# Mutating a helical minibinder against a MobC family protein

The target was a MobC family plasmid mobilization relaxosome protein from Gordonia.

Target sequence: MSAKSSIIHVRVKDDERAAVDEIRDFYSAKDASAAIRHAIKLTHRYVKKQRAKGEVGNPVREEPRSRPVRSESARWASLLTQSTASINRVGNNANQIARRVNSGEVVELQEFVAELRELVAQIQAGVHEHLQS

Starting binder sequence: MSEEDRERERERRLAFYFSLFILLFQIVLGIVEYMIDAFKDNPEARKELEKLYEEFKQDREEAIREYEEARRR

Modelled complex:
């Protein structure tokens, strides 16, 4: 039987990602996952030592999630993400409409055209706003 | 860090993101072209889609002009 494994999902900030990369370089780990697993091993060893001495670690205080930094790059990335998701939806709808038309179904275009216009307006407005600020 | 370095980095970032938005426009135009072909046996629908294609193409050109204006500052 193969060994069981699990995945822990952790969102990392840019400085935390840089720290993982530094750890990887220092230990010559083959990738970020290997570096993280090594850091876990080292920290666990330390914790075992402290518990054997009767020590109790300081509570981890979770910092309040800071609001996203409203940088020019973050605004552009958010717009790209939203626009990409919208394009995927519109593309899927276009493909389904084409299949229905190819099967002989009468398909009205008004809702699809409105969706396309809304998408273009979103892209255009976002570009316009970012170029002006 | 110098003001020149900061401005150069900002301009490079702006150009990169703008090129991605132009790519999004190209994809939208491609979707409209796909629909024009799908409706080839419906002249009224095809005509409407061709008009929409030209409209979006002009929107893209306007975005390009706005970008070029912003760069000259």
């Amino acid at each position: 039987m193969s060994a069981k494994s699990s995945i822990i999902h952790v969102r990392v900030k840019d400085d935390e990602r840089a720290a993982v990369d530094e750890i990887r370089d220092f230990y010559s780990a083959k990738d970020a996952s290997a570096a993280i697993r090594h850091a876990i091993k080292l920290t666990h060893r330390y914790v075992k030592k402290q518990r054997a001495k009767g020590e109790v670690g300081n509570p981890v205080r979770e910092e309040p999630r800071s609001r996203p930094v409203r940088s020019e790059s973050a605004r552009w990335a958010s717009l790209l993400t939203q626009s990409t998701a919208s394009i995927n939806r519109v593309g899927n709808n276009a493909n389904q409409i084409a299949r229905r038309v190819n099967s002989g179904e009468v398909v009205e275009l008004q809702e699809f055209v409105a969706e396309l216009r809304e998408l273009v307006a979103q892209i255009q407005a976002g570009v316009h706003e970012h170029l002006q600020s | 860090m110098s003001e020149e370095d900061r401005e150069r980095e900002r301009e490079r970032r702006l150009a990169f993101y703008f090129s991605l938005f132009i790519l999004l426009f190209q994809i939208v135009l491609g979707i409209v072209e796909y629909m024009i072909d799908a409706f080839k046996d419906n002249p009224e629908a095809r005509k409407e889609l061709e008009k929409l294609y030209e409209e979006f193409k002009q929107d893209r050109e306007e975005a390009i002009r706005e970008y070029e204006e912003a760069r000259r500052r």

All structures and effects on binding described here come from computation, and none was measured.

## 1. E62D + R73E

The first variant, E62D + R73E, scored level with the starting design, which remained the parent sequence. Binder Glu62 and Arg73 had only grazed target Gln124 and Leu131, respectively, and their replacements made no lasting contact. The hydrogen bond from binder Glu66 to target His128 also disappeared, at no evident net cost.

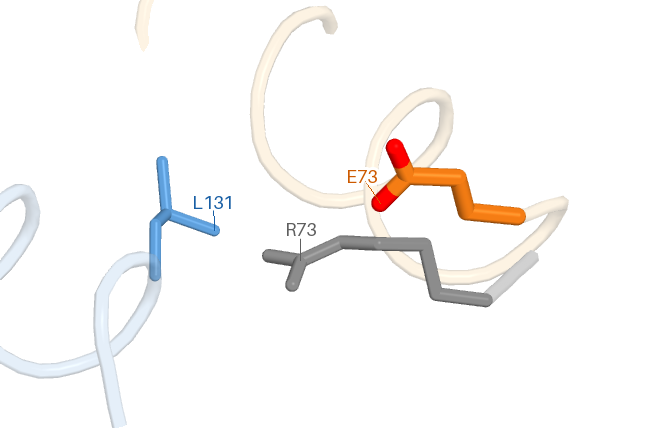
R73E beside target Leu131, with the old side chain in gray, the new one in orange and the target in blue. Here and below, any dashes link polar atoms that lie close in one sampled model; the text goes by what most predictions agree on, which may be fewer bonds.

## 2. R10Y + F39L

R10Y + F39L was predicted to weaken binding. Near the start of the binder's first helix, uncharged Tyr10 could not keep arginine's salt bridge to target Glu72. At the other end, Leu39 still met target Val101 and Leu109 but fell short of Ile97, which the phenyl ring had reached. Either loss could have been responsible.

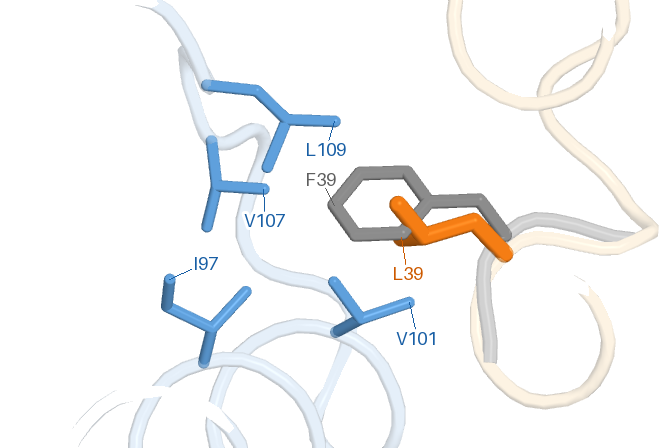
F39L among target Ile97, Val101, Val107 and Leu109.

## 3. R13Q + F39L

Predicted affinity decreased with R13Q + F39L. Binder Gln13 preserved arginine's hydrogen bond to target Ser73, whereas Leu39 again lost target Ile97. The repetition suggested that leucine was too small for this hydrophobic patch, although F39L was never tested alone.

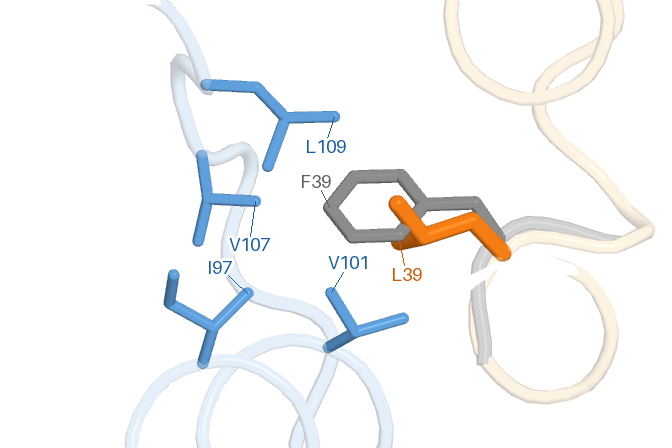
F39L in this variant, with target Ile97, Val101, Val107 and Leu109.

## 4. E48R + L52F

The second-helix pair E48R + L52F scored below the parent sequence. Binder residue 48 stayed at the margin of the interface. Leu52 had rested against target Val113 and Arg117, but Phe52 retained only Arg117, so the rigid ring may have fitted less well than the branched aliphatic chain.

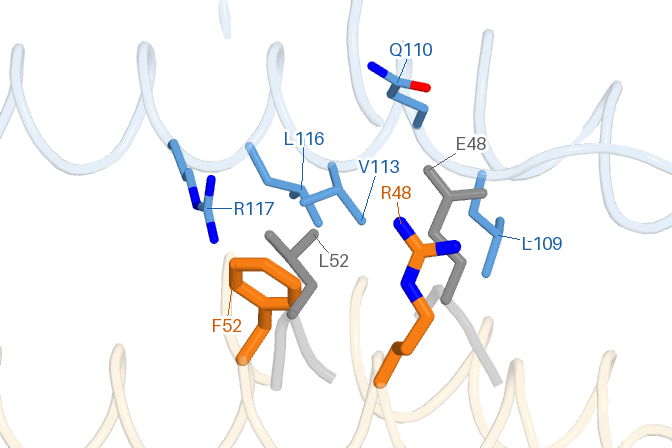
L52F and E48R near target Leu109, Gln110, Val113, Leu116 and Arg117.

## 5. F39W + E66R

With F39W + E66R, the binder was predicted to bind far worse. Trp39 kept phenylalanine's partners and added target Val107, but binder Ile31 and Tyr34 lost target Val90 and Ala94, respectively, as though the indole had propped the helix away. Binder Arg66 reversed a charge and gave up the hydrogen bond to target His128. The two effects could not be separated.

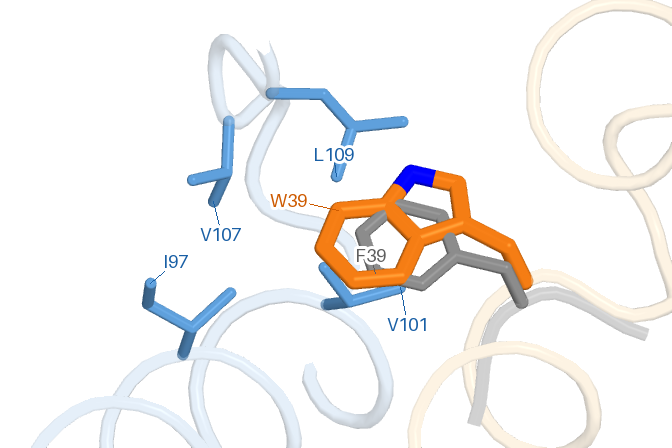
F39W against target Ile97, Val101, Val107 and Leu109.

## 6. E48T + F56L

E48T + F56L made the design less likely to bind, by the model. Thr48 lost only a glancing contact with target Val113. Binder Phe56 had spanned target Leu116, Arg117 and Val120, and leucine no longer reached Arg117. Reduced coverage of that helical surface was a plausible cause.

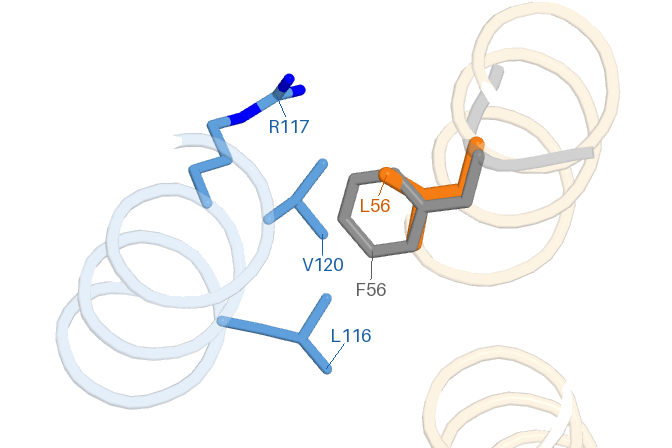
F56L facing target Leu116, Arg117 and Val120.

## 7. F21Q + F56Y

F21Q + F56Y left predicted affinity essentially unchanged and was not carried forward. Binder Gln21 kept target Val127 but let go of Trp76, Leu79 and Leu80, while Tyr56 lost target Arg117. The binder also moved, and its Arg13 exchanged target Ser73 for hydrogen bonds to the backbone of His130 and Ser133. That rearrangement may have offset the lost packing.

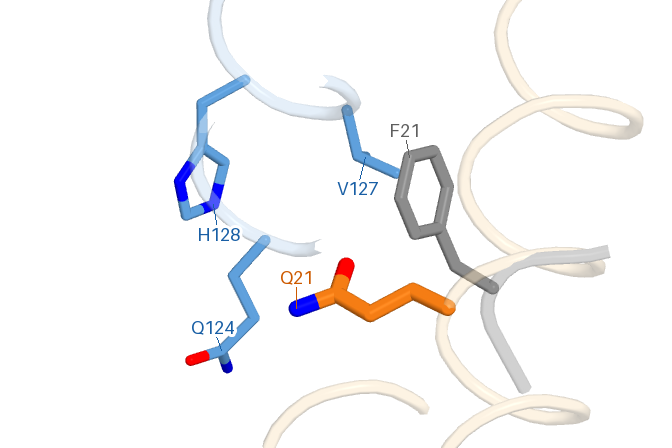
F21Q near target Gln124, Val127 and His128, with the old binder superposed on the new pose.

## 8. L24I + F39R

The L24I + F39R variant was predicted to bind worse. Binder Ile24 held target Ile87 and added Ile123. Arg39 hydrogen-bonded to the backbone of target Val107 and still touched Val101, but abandoned Ile97 and Leu109. A charged side chain was probably a poor exchange for a ring on so apolar a surface.

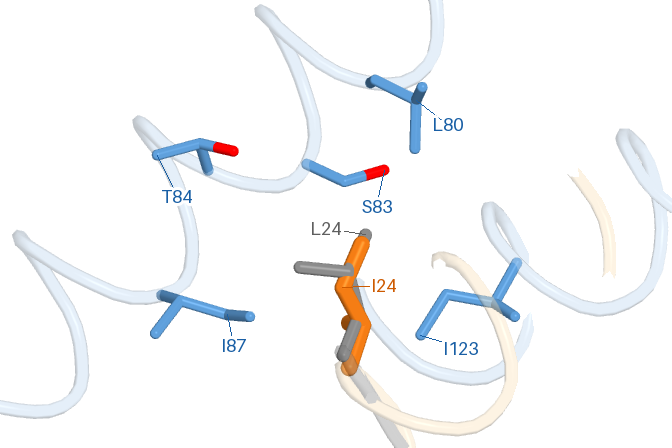
L24I among target Leu80, Ser83, Thr84, Ile87 and Ile123.

## 9. I27A + E55K

I27A + E55K scored about the same as the parent sequence, which was retained. Binder Lys55 lost glutamate's salt bridge to target Arg117, while the small Ala27 settled against target Ile87 and binder Ile31 reached target Gly91. Either the salt bridge was worth little or the closer packing made up for it.

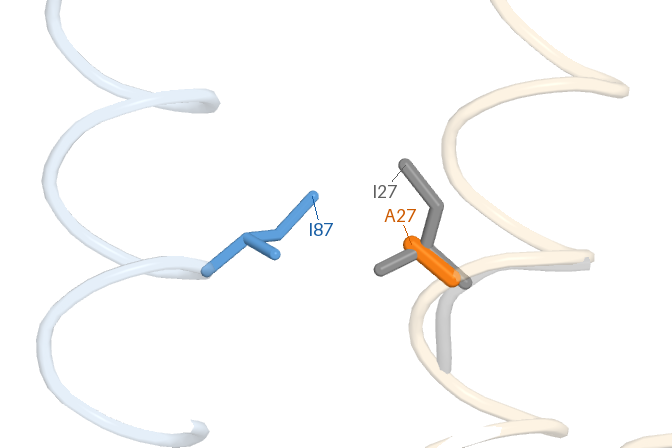
I27A beside target Ile87, with the old binder superposed on the new pose.

## 10. L14F + F21Y

L14F + F21Y was predicted to strengthen binding, and both mutations entered the parent sequence. Binder Phe14 kept leucine's contacts with target Trp76 and Leu131, added packing against His130, and hydrogen-bonded to that histidine through its own backbone. Tyr21 retained target Leu80 and Val127 while trading Trp76 and Leu79 for Gly126 and His130.

Both rings thus converged on target His130, whose imidazole suits aromatic neighbours. This may have outweighed losses elsewhere, including the bond from binder Arg13 to target Ser73, but neither mutation could be credited alone.

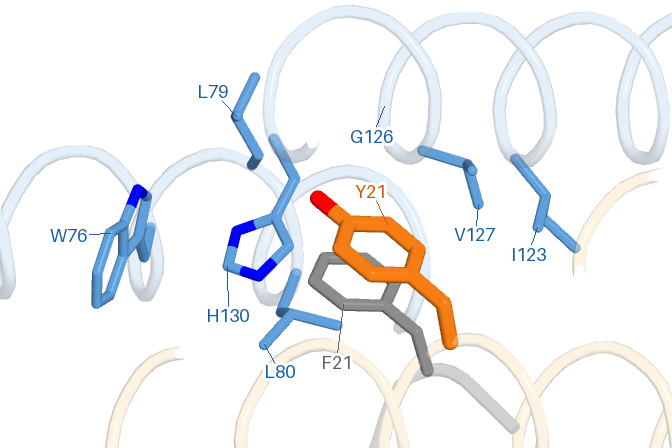
F21Y with target Trp76, Leu79, Leu80, Ile123, Gly126, Val127 and His130.

## 11. F14Q + L52V

Against the new parent sequence, F14Q + L52V decreased predicted affinity. Binder Gln14 merely brushed target His130 and left Trp76 and Leu131. The shorter Val52 reached target Val113 but no longer Leu116 or Arg117. Both binder helices gave up hydrophobic contact, which likely explained the decline.

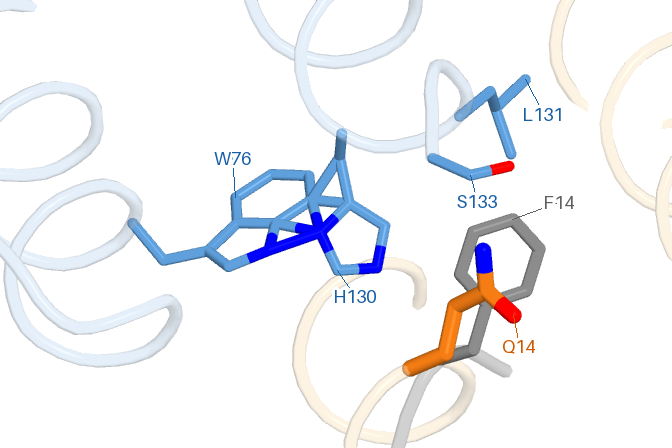
F14Q near target Trp76, His130, Leu131 and Ser133.

## 12. L24I + F25Y

L24I + F25Y scored far below the parent sequence. Local contacts did not explain this: Ile24 kept target Ile87 and Ile123, and Tyr25 added target Val120. Farther off, binder Arg10 lost its salt bridge to target Glu72, and Phe14 its hydrogen bond to target His130. The added hydroxyl or the β-branch may have disturbed the seating of the helix.

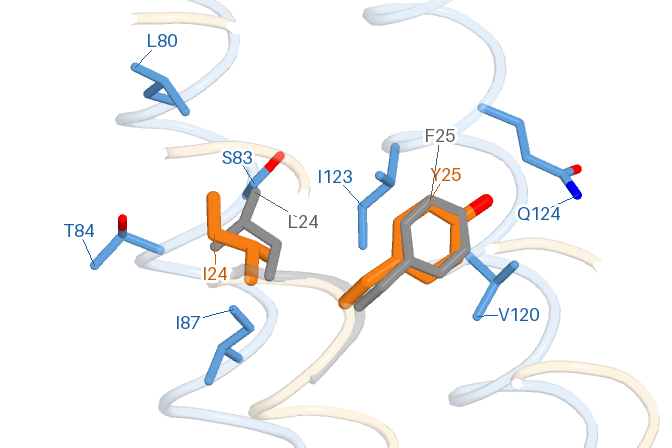
L24I and F25Y with target Leu80, Ser83, Thr84, Ile87, Val120, Ile123 and Gln124.

## 13. Y34Q + E66Y

By the model, Y34Q + E66Y was less likely to bind. Binder Gln34 preserved the hydrogen bond to target Asn95 but not the ring's packing over Ala94 and Ala98. Tyr66 leaned on target Leu131 instead of bonding to His128. Small alanines leave room for a flat ring, and removing it may have contributed.

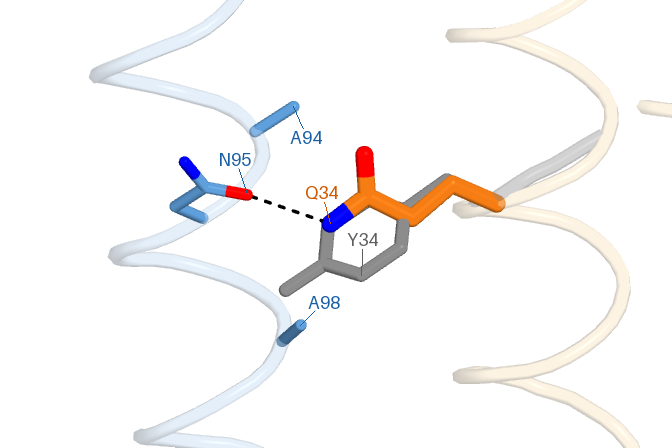
Y34Q by target Ala94, Asn95 and Ala98, with the old binder superposed on the new pose.

## 14. L20R + D59S

Introducing L20R + D59S was predicted to weaken binding. Binder Arg20 still lay against target Leu80, but brought a charge to an apolar contact. Ser59 drew back from target Val120 and Gln124. Since the first variant had shed those same contacts without penalty, suspicion fell somewhat more on the arginine.

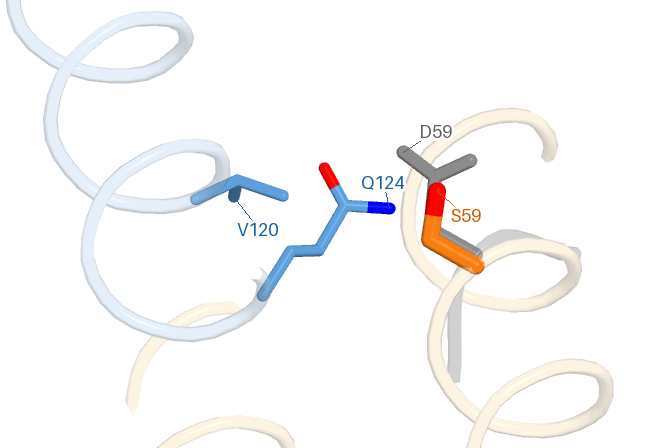
D59S opposite target Val120 and Gln124.

## 15. Y21N + F25Y

For Y21N + F25Y, predicted affinity decreased sharply. The short, polar Asn21 held none of tyrosine's target partners. Binder Tyr25 swapped target Ile123 for Val120 and a hydrogen bond to Gln124, and the binder changed position, loosening the contacts of its Arg10 and Phe14. Glutamine had earlier been tolerated at position 21 in another background, so the missing ring may not have been the whole story.

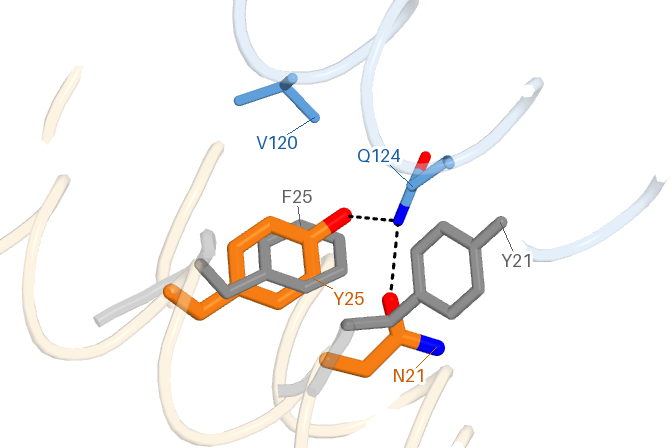
Y21N and F25Y near target Val120 and Gln124, with the old binder superposed on the new pose.

## 16. A38F + F39K

The adjacent mutations A38F + F39K gave a variant predicted to bind much worse. Binder Phe38 covered target Ala98 and Val101, but Lys39 retained only Leu109, and binder Tyr34 lost its hydrogen bond to target Asn95. A ring placed one residue earlier apparently could not stand in for Phe39 against target Ile97.

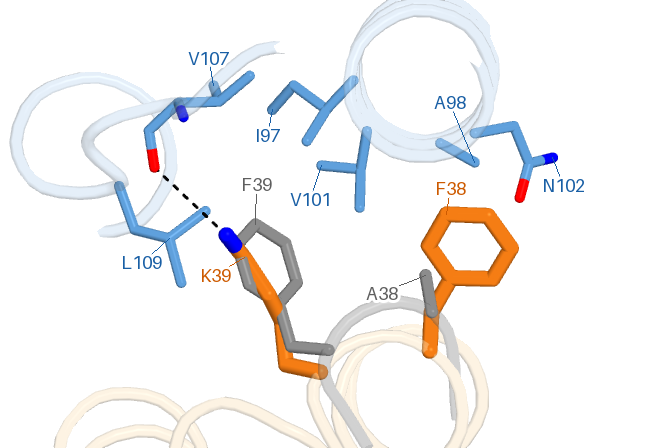
F39K and A38F among target Ile97, Ala98, Val101, Asn102, Val107 and Leu109.

## 17. Y34H + D59E

Y34H + D59E scored on a par with the parent sequence and was not adopted. Unlike glutamine, binder His34 reproduced both of tyrosine's roles, covering target Ala94 and Ala98 and bonding to Asn95. Glu59 only skimmed target Val120 and Gln124, a further hint that close packing from this position was dispensable.

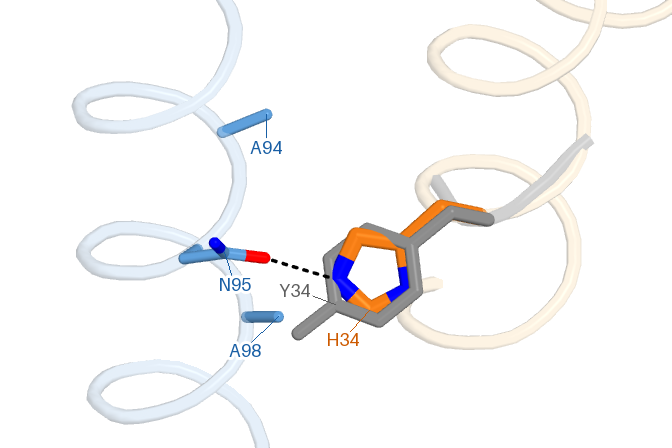
Y34H against target Ala94, Asn95 and Ala98.

## 18. E48D + E66V

The variant carrying E48D + E66V was less likely to bind, by the model. Binder Asp48 had no persistent partner. Val66 touched target Leu131 but could not hydrogen-bond to His128, and the salt bridge from binder Arg10 to target Glu72 also went. These polar losses may have mattered together.

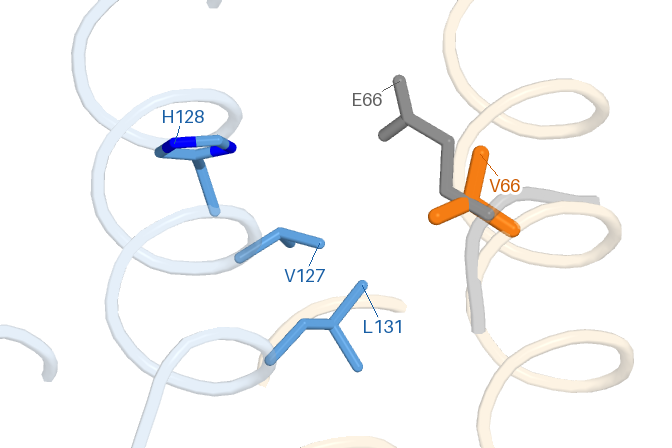
E66V beside target Val127, His128 and Leu131.

## 19. L24Q + A38V

With L24Q + A38V, predicted affinity increased, and the variant became the parent sequence. Binder Gln24 kept leucine's packing against target Ile87 and Ile123 while hydrogen-bonding to Ser83, Thr84 and the backbone of Leu80, polar groups that an aliphatic chain could not satisfy. Val38 retained target Ala98 and extended to Val101, and binder Arg13 regained its bond to target Ser73. Both mutations plausibly helped, though their shares were not resolved.

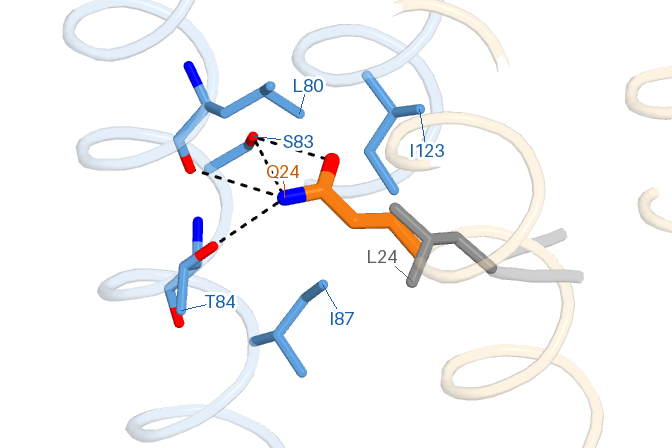
L24Q among target Leu80, Ser83, Thr84, Ile87 and Ile123.

## The final design and what the target favored

The best design combined L14F + F21Y + L24Q + A38V. It scored far above the starting design, and its interface was predicted with confidence.

Final binder sequence: MSEEDRERERERRFAFYFSLYILQFQIVLGIVEYMIDVFKDNPEARKELEKLYEEFKQDREEAIREYEEARRR

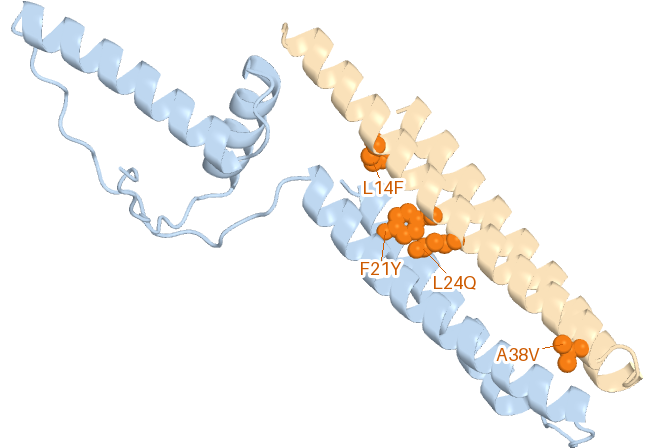
The final complex, with the target in pale blue, the binder in pale orange and the mutated side chains as orange spheres.

The predictions favored a long hydrophobic face on the binder's first helix, with polar groups where the target offered partners. Phe14 and Tyr21 together suited the region around target His130, flanked by binder Tyr17, Phe18 and Leu20, while Arg10 paired with target Glu72. At position 24, the best design used an amide that could both pack and bond to target Ser83 and Thr84. Farther along, the model preferred a hydrogen-bonding ring at binder position 34, either tyrosine or histidine, a small apolar residue such as valine at 38, and phenylalanine at 39 across target Ile97, Val101 and Leu109.

On the binder's second helix, the predictions favored keeping Leu52 and Phe56 over the target surface from Val113 to Val120, and Glu66 near target His128, although that hydrogen bond was once lost without penalty. The contacts of binder Glu55 and Asp59 appeared more negotiable.

Because mutations came in pairs, what to avoid remained an inference. The strongest warnings were tyrosine at binder position 25, which twice accompanied a large predicted loss, and replacement of Phe39, whether by a smaller, larger or positively charged residue. Variants that replaced Leu52, Glu66 or even the peripheral Glu48 also consistently scored below their parent sequence.